# Fitting an antibody to the HicA toxin

Picture a glutamate on a strand of the HicA toxin from Actinomycetota, our target. It has a negative charge at its tip, a short hydrocarbon stem, and a backbone capable of hydrogen bonding. Nearby, a helix carries several lysines.

Here is the target: MVKRKALLKEIDEFAKSRGVVAQITEGGSHTKFRVGENTTTVPRHSEIGENLAKAIRKQIGMEKKK

And here is our starting antibody Fv: VH: QVQLVQSGAEVKKPGSSVKVSCKASGGTLSRDLISWVRQAPGQGLEWMGWILDYLGMDNYAQKFQGRVIITADESSNTAYMELNSLKSEDTAVYYCAKGRRLRYGGGRYSFSLIFDIWGQGTMVTVSS VL: DIVLTQTPLSLPVSLGDQASISCRSSQSLVDDDGNNHLHWYLQKPGQSPKLLIYKASNRFSGVPDRFSGSGSGTDFTLKISRVEAEDLGVYFCSQGYNGNILTFGAGTKLELK

Numbering runs sequentially along each chain. Every structure and every shift in binding here is computed, not measured. We begin without a reliable model of how the antibody docks.

## 1. Heavy-chain position 59

Our first variant, heavy-chain Asn59Ile, is inferior to the start by the score. A polar side chain in CDR-H2 becomes hydrophobic, but neither design docks convincingly, so contacts cannot tell us why.

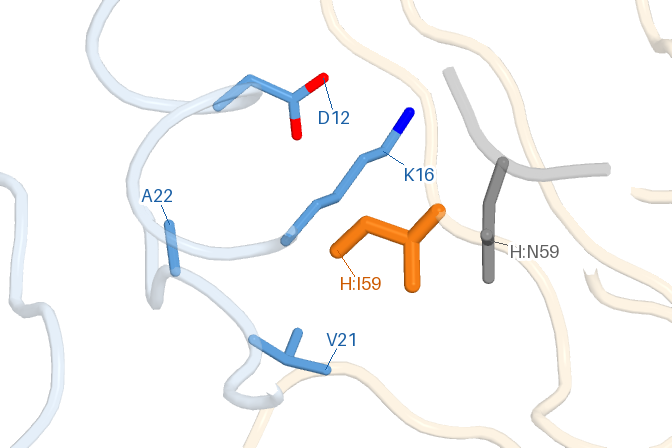
Heavy-chain Asn59Ile with target Asp12, Lys16 and Val21, showing the old side chain in gray, the new in orange and the target in blue. Only one of the repeated predictions is pictured each time, with dashes for its possible hydrogen bonds; the description keeps to bonds found in a majority of the models.

## 2. Heavy-chain positions 53 and 58

With heavy-chain Asp53Glu and Asp58Arg, predicted affinity falls. One CDR-H2 acid lengthens and the other reverses its charge. The docking remains too uncertain to explain the result.

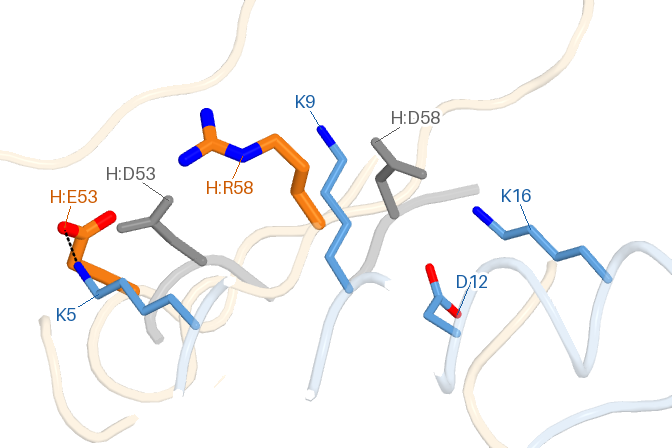
Heavy-chain Asp53Glu and Asp58Arg with target Lys5, Lys9, Asp12 and Lys16.

## 3. Changes in both CDR3 loops

Now combine heavy-chain Arg108Glu and Ser110Thr with light-chain Tyr97Leu. The modelled interaction gets stronger, and we carry all three forward.

A credible complex appears. Heavy-chain Glu108 rests against target Thr25 and forms a salt bridge with target Lys32, which arginine would presumably repel. Heavy-chain Thr110 grazes target Ile24, and light-chain Leu97 makes no lasting contact. Charge matching is a plausible explanation, though no change is tested alone.

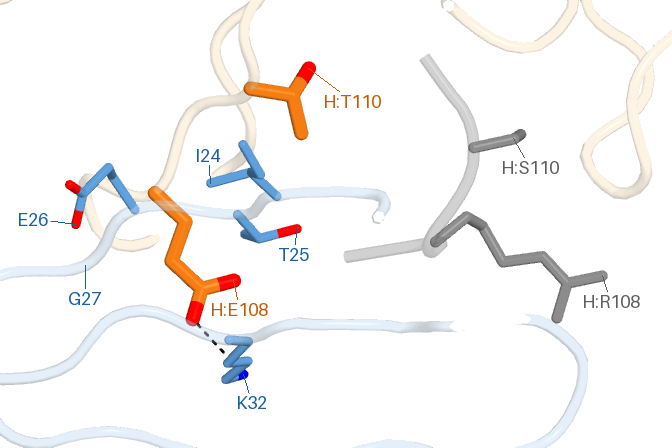
Heavy-chain Arg108Glu and Ser110Thr with target Ile24, Thr25 and Lys32, the old binder overlaid on the new pose.

## 4. Heavy-chain positions 104 and 109

Heavy-chain Tyr104Thr and Tyr109His weaken the modelled interaction. In CDR-H3, Tyr104 lies against target Thr25, while Tyr109 lies against target Glu26 and hydrogen-bonds to it, backbone to backbone. The smaller replacements keep none of this, and heavy-chain Met57 leaves target Leu8 and Phe33. The whole antibody appears to shift.

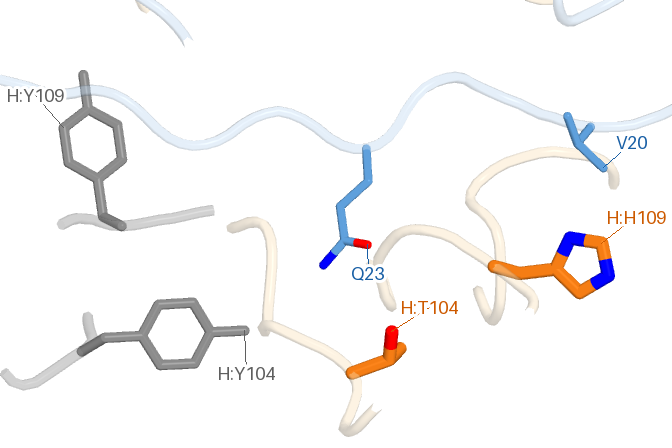
Heavy-chain Tyr104Thr and Tyr109His with target Val20 and Gln23, the old binder overlaid on the new pose.

## 5. Heavy-chain positions 53 and 54

Try heavy-chain Asp53Ser with Tyr54Ala, and predicted affinity falls sharply. In the best design so far, Asp53 holds target Lys5 through a salt bridge and a backbone hydrogen bond, and Tyr54 packs and hydrogen-bonds with target Glu26. With both charge and ring gone, the model finds no dependable docking.

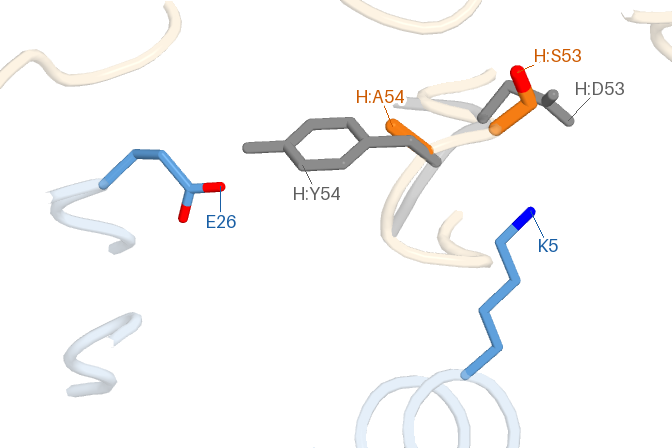
Heavy-chain Asp53Ser and Tyr54Ala with target Lys5 and Glu26.

## 6. Heavy-chain position 52

Heavy-chain Leu52Val alone is inferior by the score. Leucine only brushes target Ile24, and the shorter valine loses that touch. Heavy-chain Met57 also comes off target Leu8, so Leu52 may help support CDR-H2.

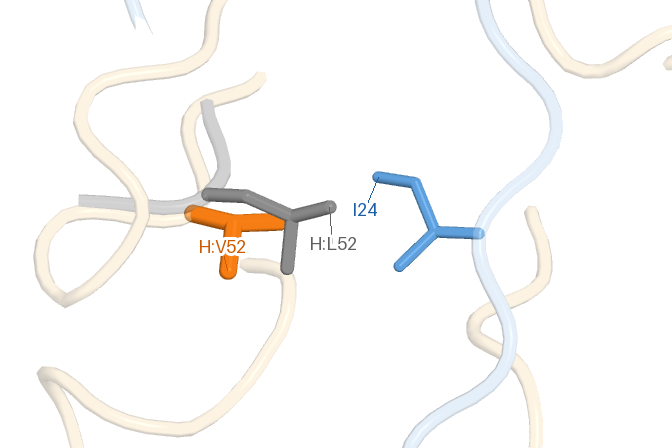
Heavy-chain Leu52Val with target Ile24.

## 7. Heavy-chain positions 111 and 113

Predicted affinity rises with heavy-chain Phe111Tyr and Leu113Asn, giving a new best design so far.

In CDR-H3, Tyr111 keeps phenylalanine's packing against target Ile24 and Glu26 and adds a hydrogen bond to Glu26, just as heavy-chain Tyr54 loses its own. Position 113 has no stable target contact either way. The added hydroxyl suits an acidic partner, but we cannot separate the two changes.

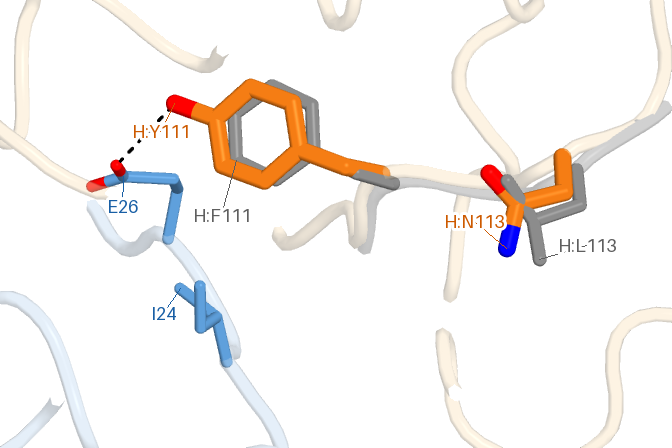
Heavy-chain Phe111Tyr and Leu113Asn with target Ile24 and Glu26.

## 8. Heavy-chain 104 and light-chain 98

Pair heavy-chain Tyr104Trp with light-chain Asn98Ser, and the modelled interaction gets weaker. Tryptophan reaches target Thr25, which the tyrosine no longer touches consistently. But in CDR-L3, serine gives up asparagine's hydrogen bond to target Gln23 and merely skims target Val21. That loss may outweigh the extra packing.

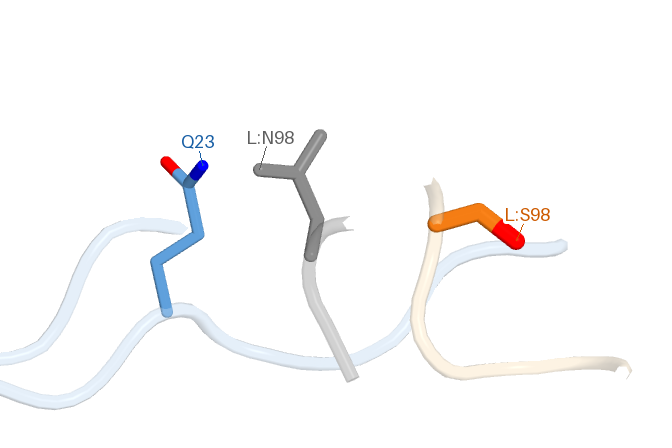
Light-chain Asn98Ser with target Gln23.

## 9. Heavy-chain positions 54, 55 and 109

The trio of heavy-chain Tyr54Ile, Leu55Ser and Tyr109Phe lowers predicted affinity. Position 54 stays marginal, and Phe109 preserves the contacts with target Glu26. Leu55, however, spans target Leu8 and Ile24, whereas serine reaches only Leu8. Heavy-chain Met57 also trades target Leu8 and Phe33 for Ile24. Poorer coverage of this hydrophobic patch is a likely cost.

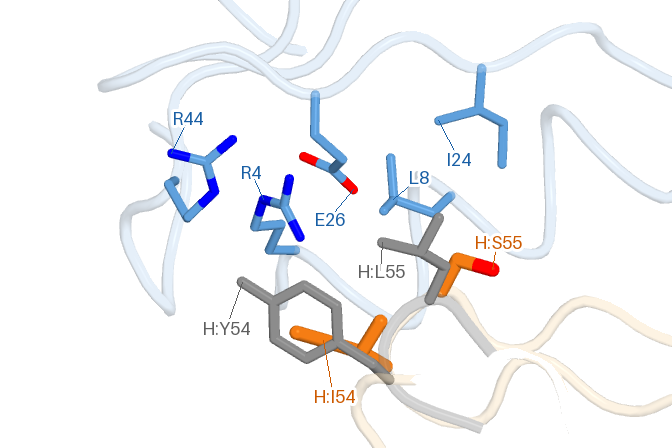
Heavy-chain Leu55Ser and Tyr54Ile with target Leu8, Ile24 and Glu26.

## 10. Heavy-chain positions 109 and 110

With heavy-chain Tyr109Val and Thr110Leu, the modelled interaction gets much weaker, and the docking becomes unreliable. We remove the ring lying on target Glu26 and the threonine that now hydrogen-bonds to the backbone of target Ile24. Both probably help align CDR-H3 with the strand.

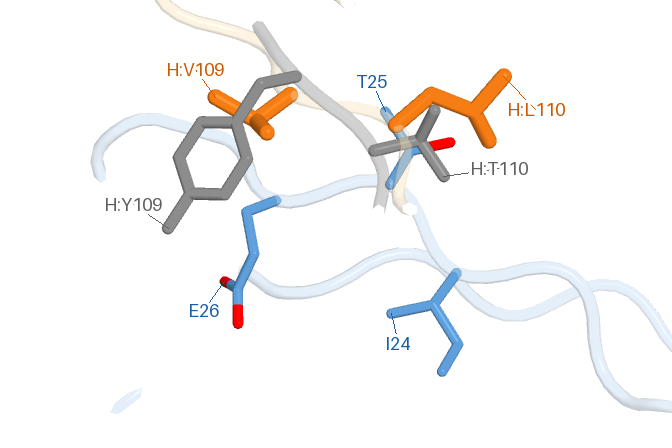
Heavy-chain Tyr109Val and Thr110Leu with target Ile24, Thr25 and Glu26.

## 11. Heavy-chain positions 58 and 109

Heavy-chain Asp58Asn plus Tyr109Asn is far inferior by the score. Although close to the like-charged target Asp12, Asp58 forms salt bridges with target Lys9 and Lys16, which a neutral amide cannot do. The ring against target Glu26 goes too, and no convincing complex remains. Either loss could be responsible.

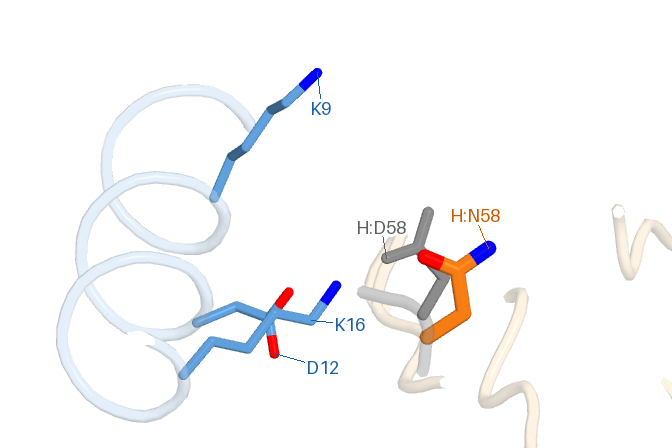
Heavy-chain Asp58Asn with target Lys9, Asp12 and Lys16.

## 12. Heavy-chain positions 54 and 109

Next come heavy-chain Tyr54Ser and Tyr109Trp. Predicted affinity rises, and we keep both.

Tyr54 only skirts target Arg4, Lys5, Glu26 and Arg44, and serine just brushes Lys5. Trp109 retains the backbone bond and packing with target Glu26. A broader ring at 109 or less bulk at 54 might help, but the contacts do not settle it.

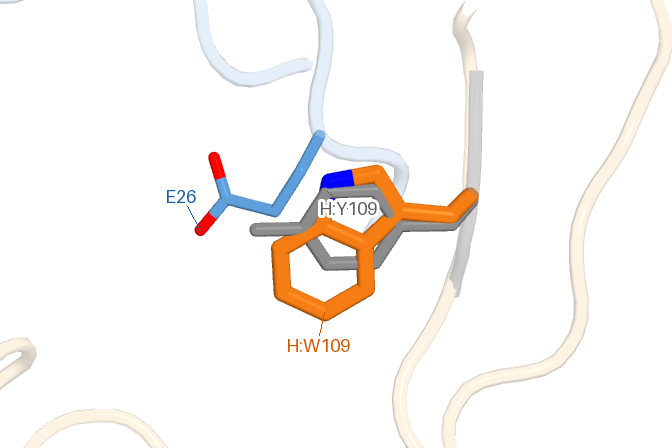
Heavy-chain Tyr109Trp with target Glu26.

## 13. Heavy-chain positions 54 and 56

Heavy-chain Ser54Trp and Gly56Lys send predicted affinity steeply down. Tryptophan gains packing against target Arg44. Lysine replaces a glycine whose backbone bonds to target Lys9, and presses against target Lys5 and Lys9, positive beside positive. Heavy-chain Asp53 loses target Lys5, and heavy-chain Met57 loses target Leu8. Crowding and repulsion may both displace the loop.

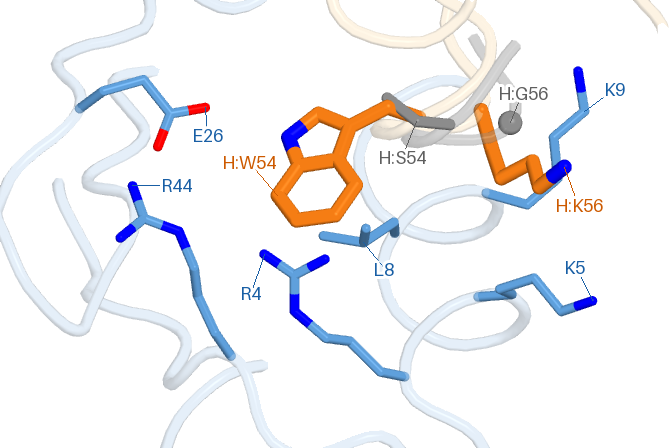
Heavy-chain Ser54Trp and Gly56Lys with target Lys5, Lys9 and Arg44.

## 14. Heavy-chain positions 110 and 111

For heavy-chain Thr110Val with Tyr111Leu, the modelled interaction is far weaker, with no trustworthy docking. Valine has threonine's shape but lacks a hydroxyl for the backbone of target Ile24. Leucine offers target Glu26 neither ring nor hydroxyl. Hydrophobic bulk alone seems insufficient along this strand.

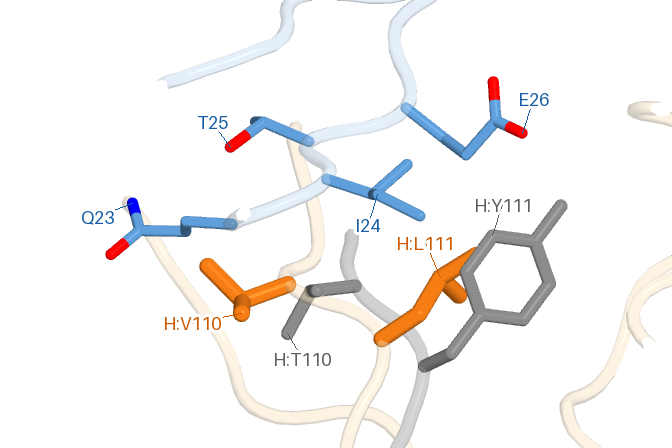
Heavy-chain Thr110Val and Tyr111Leu with target Ile24 and Glu26.

## 15. Light-chain position 101

A single change, light-chain Ile101Asn, strengthens the modelled interaction and joins the best design so far. Neither residue at this CDR-L3 position holds a target contact, yet heavy-chain Met57 gains packing against target Ile11. The effect is presumably indirect, and its route is unclear.

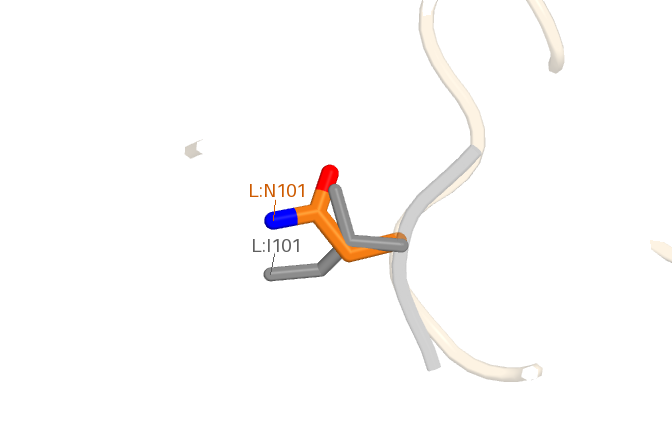
Light-chain Ile101Asn, with no target residue near enough to draw.

## 16. Heavy-chain 56 and light-chain 100

Heavy-chain Gly56Leu with light-chain Asn100Asp proves far inferior by the score. Aspartate still rests on target Val21 but, lacking the amide donor, loses asparagine's bond to the backbone of target Gly19.

Where glycine only grazes the helix, leucine packs against target Lys5 and makes a backbone bond to target Lys9. Yet heavy-chain Asp53 and Met57 lose target Lys5 and Leu8, just as with lysine at 56. The repetition suggests that bulk here is disruptive even without charge.

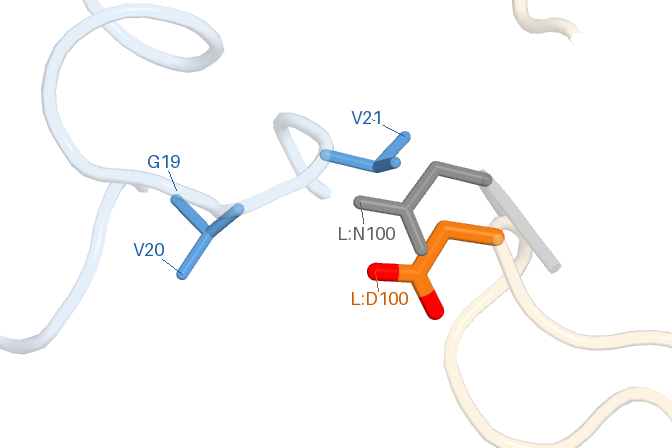
Light-chain Asn100Asp with target Gly19 and Val21.

## 17. Heavy-chain positions 54 and 110

With heavy-chain Ser54Tyr and Thr110Leu, predicted affinity falls a long way. Tyrosine adds a hydrogen bond to target Arg44, and leucine packs against target Gln23 and Thr25. But threonine's bond to the backbone of target Ile24 disappears, heavy-chain Asp58 loses its salt bridge to target Lys9, and heavy-chain Met57 leaves target Ile11. The new contacts apparently cannot compensate.

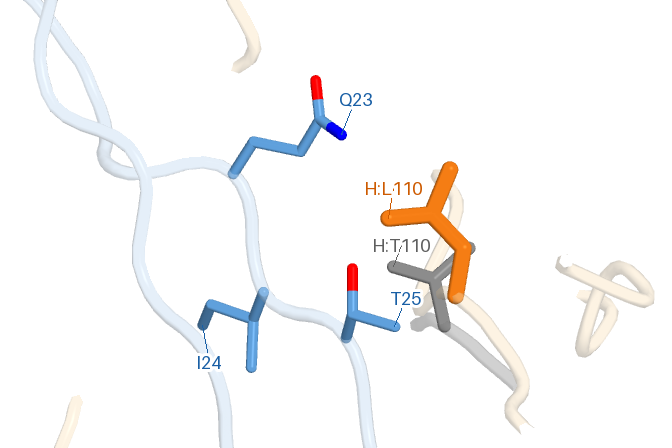
Heavy-chain Thr110Leu with target Gln23, Ile24 and Thr25.

## What the predictions favor

The overall best is variant 15, far superior to the start by the score and with a confidently modelled interface. It carries heavy-chain Tyr54Ser, Arg108Glu, Tyr109Trp, Ser110Thr, Phe111Tyr and Leu113Asn, plus light-chain Tyr97Leu and Ile101Asn.

Here is its sequence: VH: QVQLVQSGAEVKKPGSSVKVSCKASGGTLSRDLISWVRQAPGQGLEWMGWILDSLGMDNYAQKFQGRVIITADESSNTAYMELNSLKSEDTAVYYCAKGRRLRYGGGEWTYSNIFDIWGQGTMVTVSS VL: DIVLTQTPLSLPVSLGDQASISCRSSQSLVDDDGNNHLHWYLQKPGQSPKLLIYKASNRFSGVPDRFSGSGSGTDFTLKISRVEAEDLGVYFCSQGLNGNNLTFGAGTKLELK

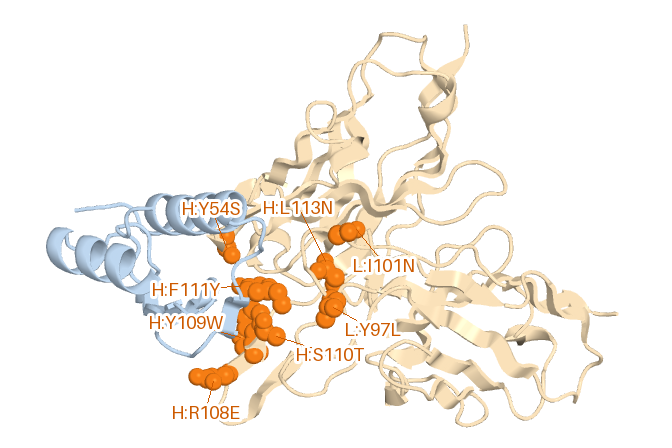
The final complex, with the target pale blue, the binder pale orange and the changed side chains as orange spheres.

Most changes come in groups, so individual preferences are inferences. Along the target's strand, the predictions favor heavy-chain aromatics around Glu26: tryptophan at 109, pairing backbone to backbone, and tyrosine at 111, adding a hydrogen bond. Between them, threonine at 110 bonds to the backbone of target Ile24.

They favor acids facing the target's lysines: heavy-chain Asp53 for Lys5, Asp58 for Lys9 and Lys16, and Glu108 for Lys32. The target's hydrophobic patch of Leu8, Ile11, Ile24 and Phe33 suits heavy-chain Leu55 and Met57, with Leu52 alongside. In the light chain, asparagine suits both 100, where it bonds to the backbone of target Gly19, and 101, which makes no direct contact.

The predictions discourage neutralizing those acids, removing the rings at heavy-chain 109 and 111, making heavy-chain 110 purely hydrophobic, or adding bulk at heavy-chain 54 and 56. On this target, judge each new contact by what it displaces.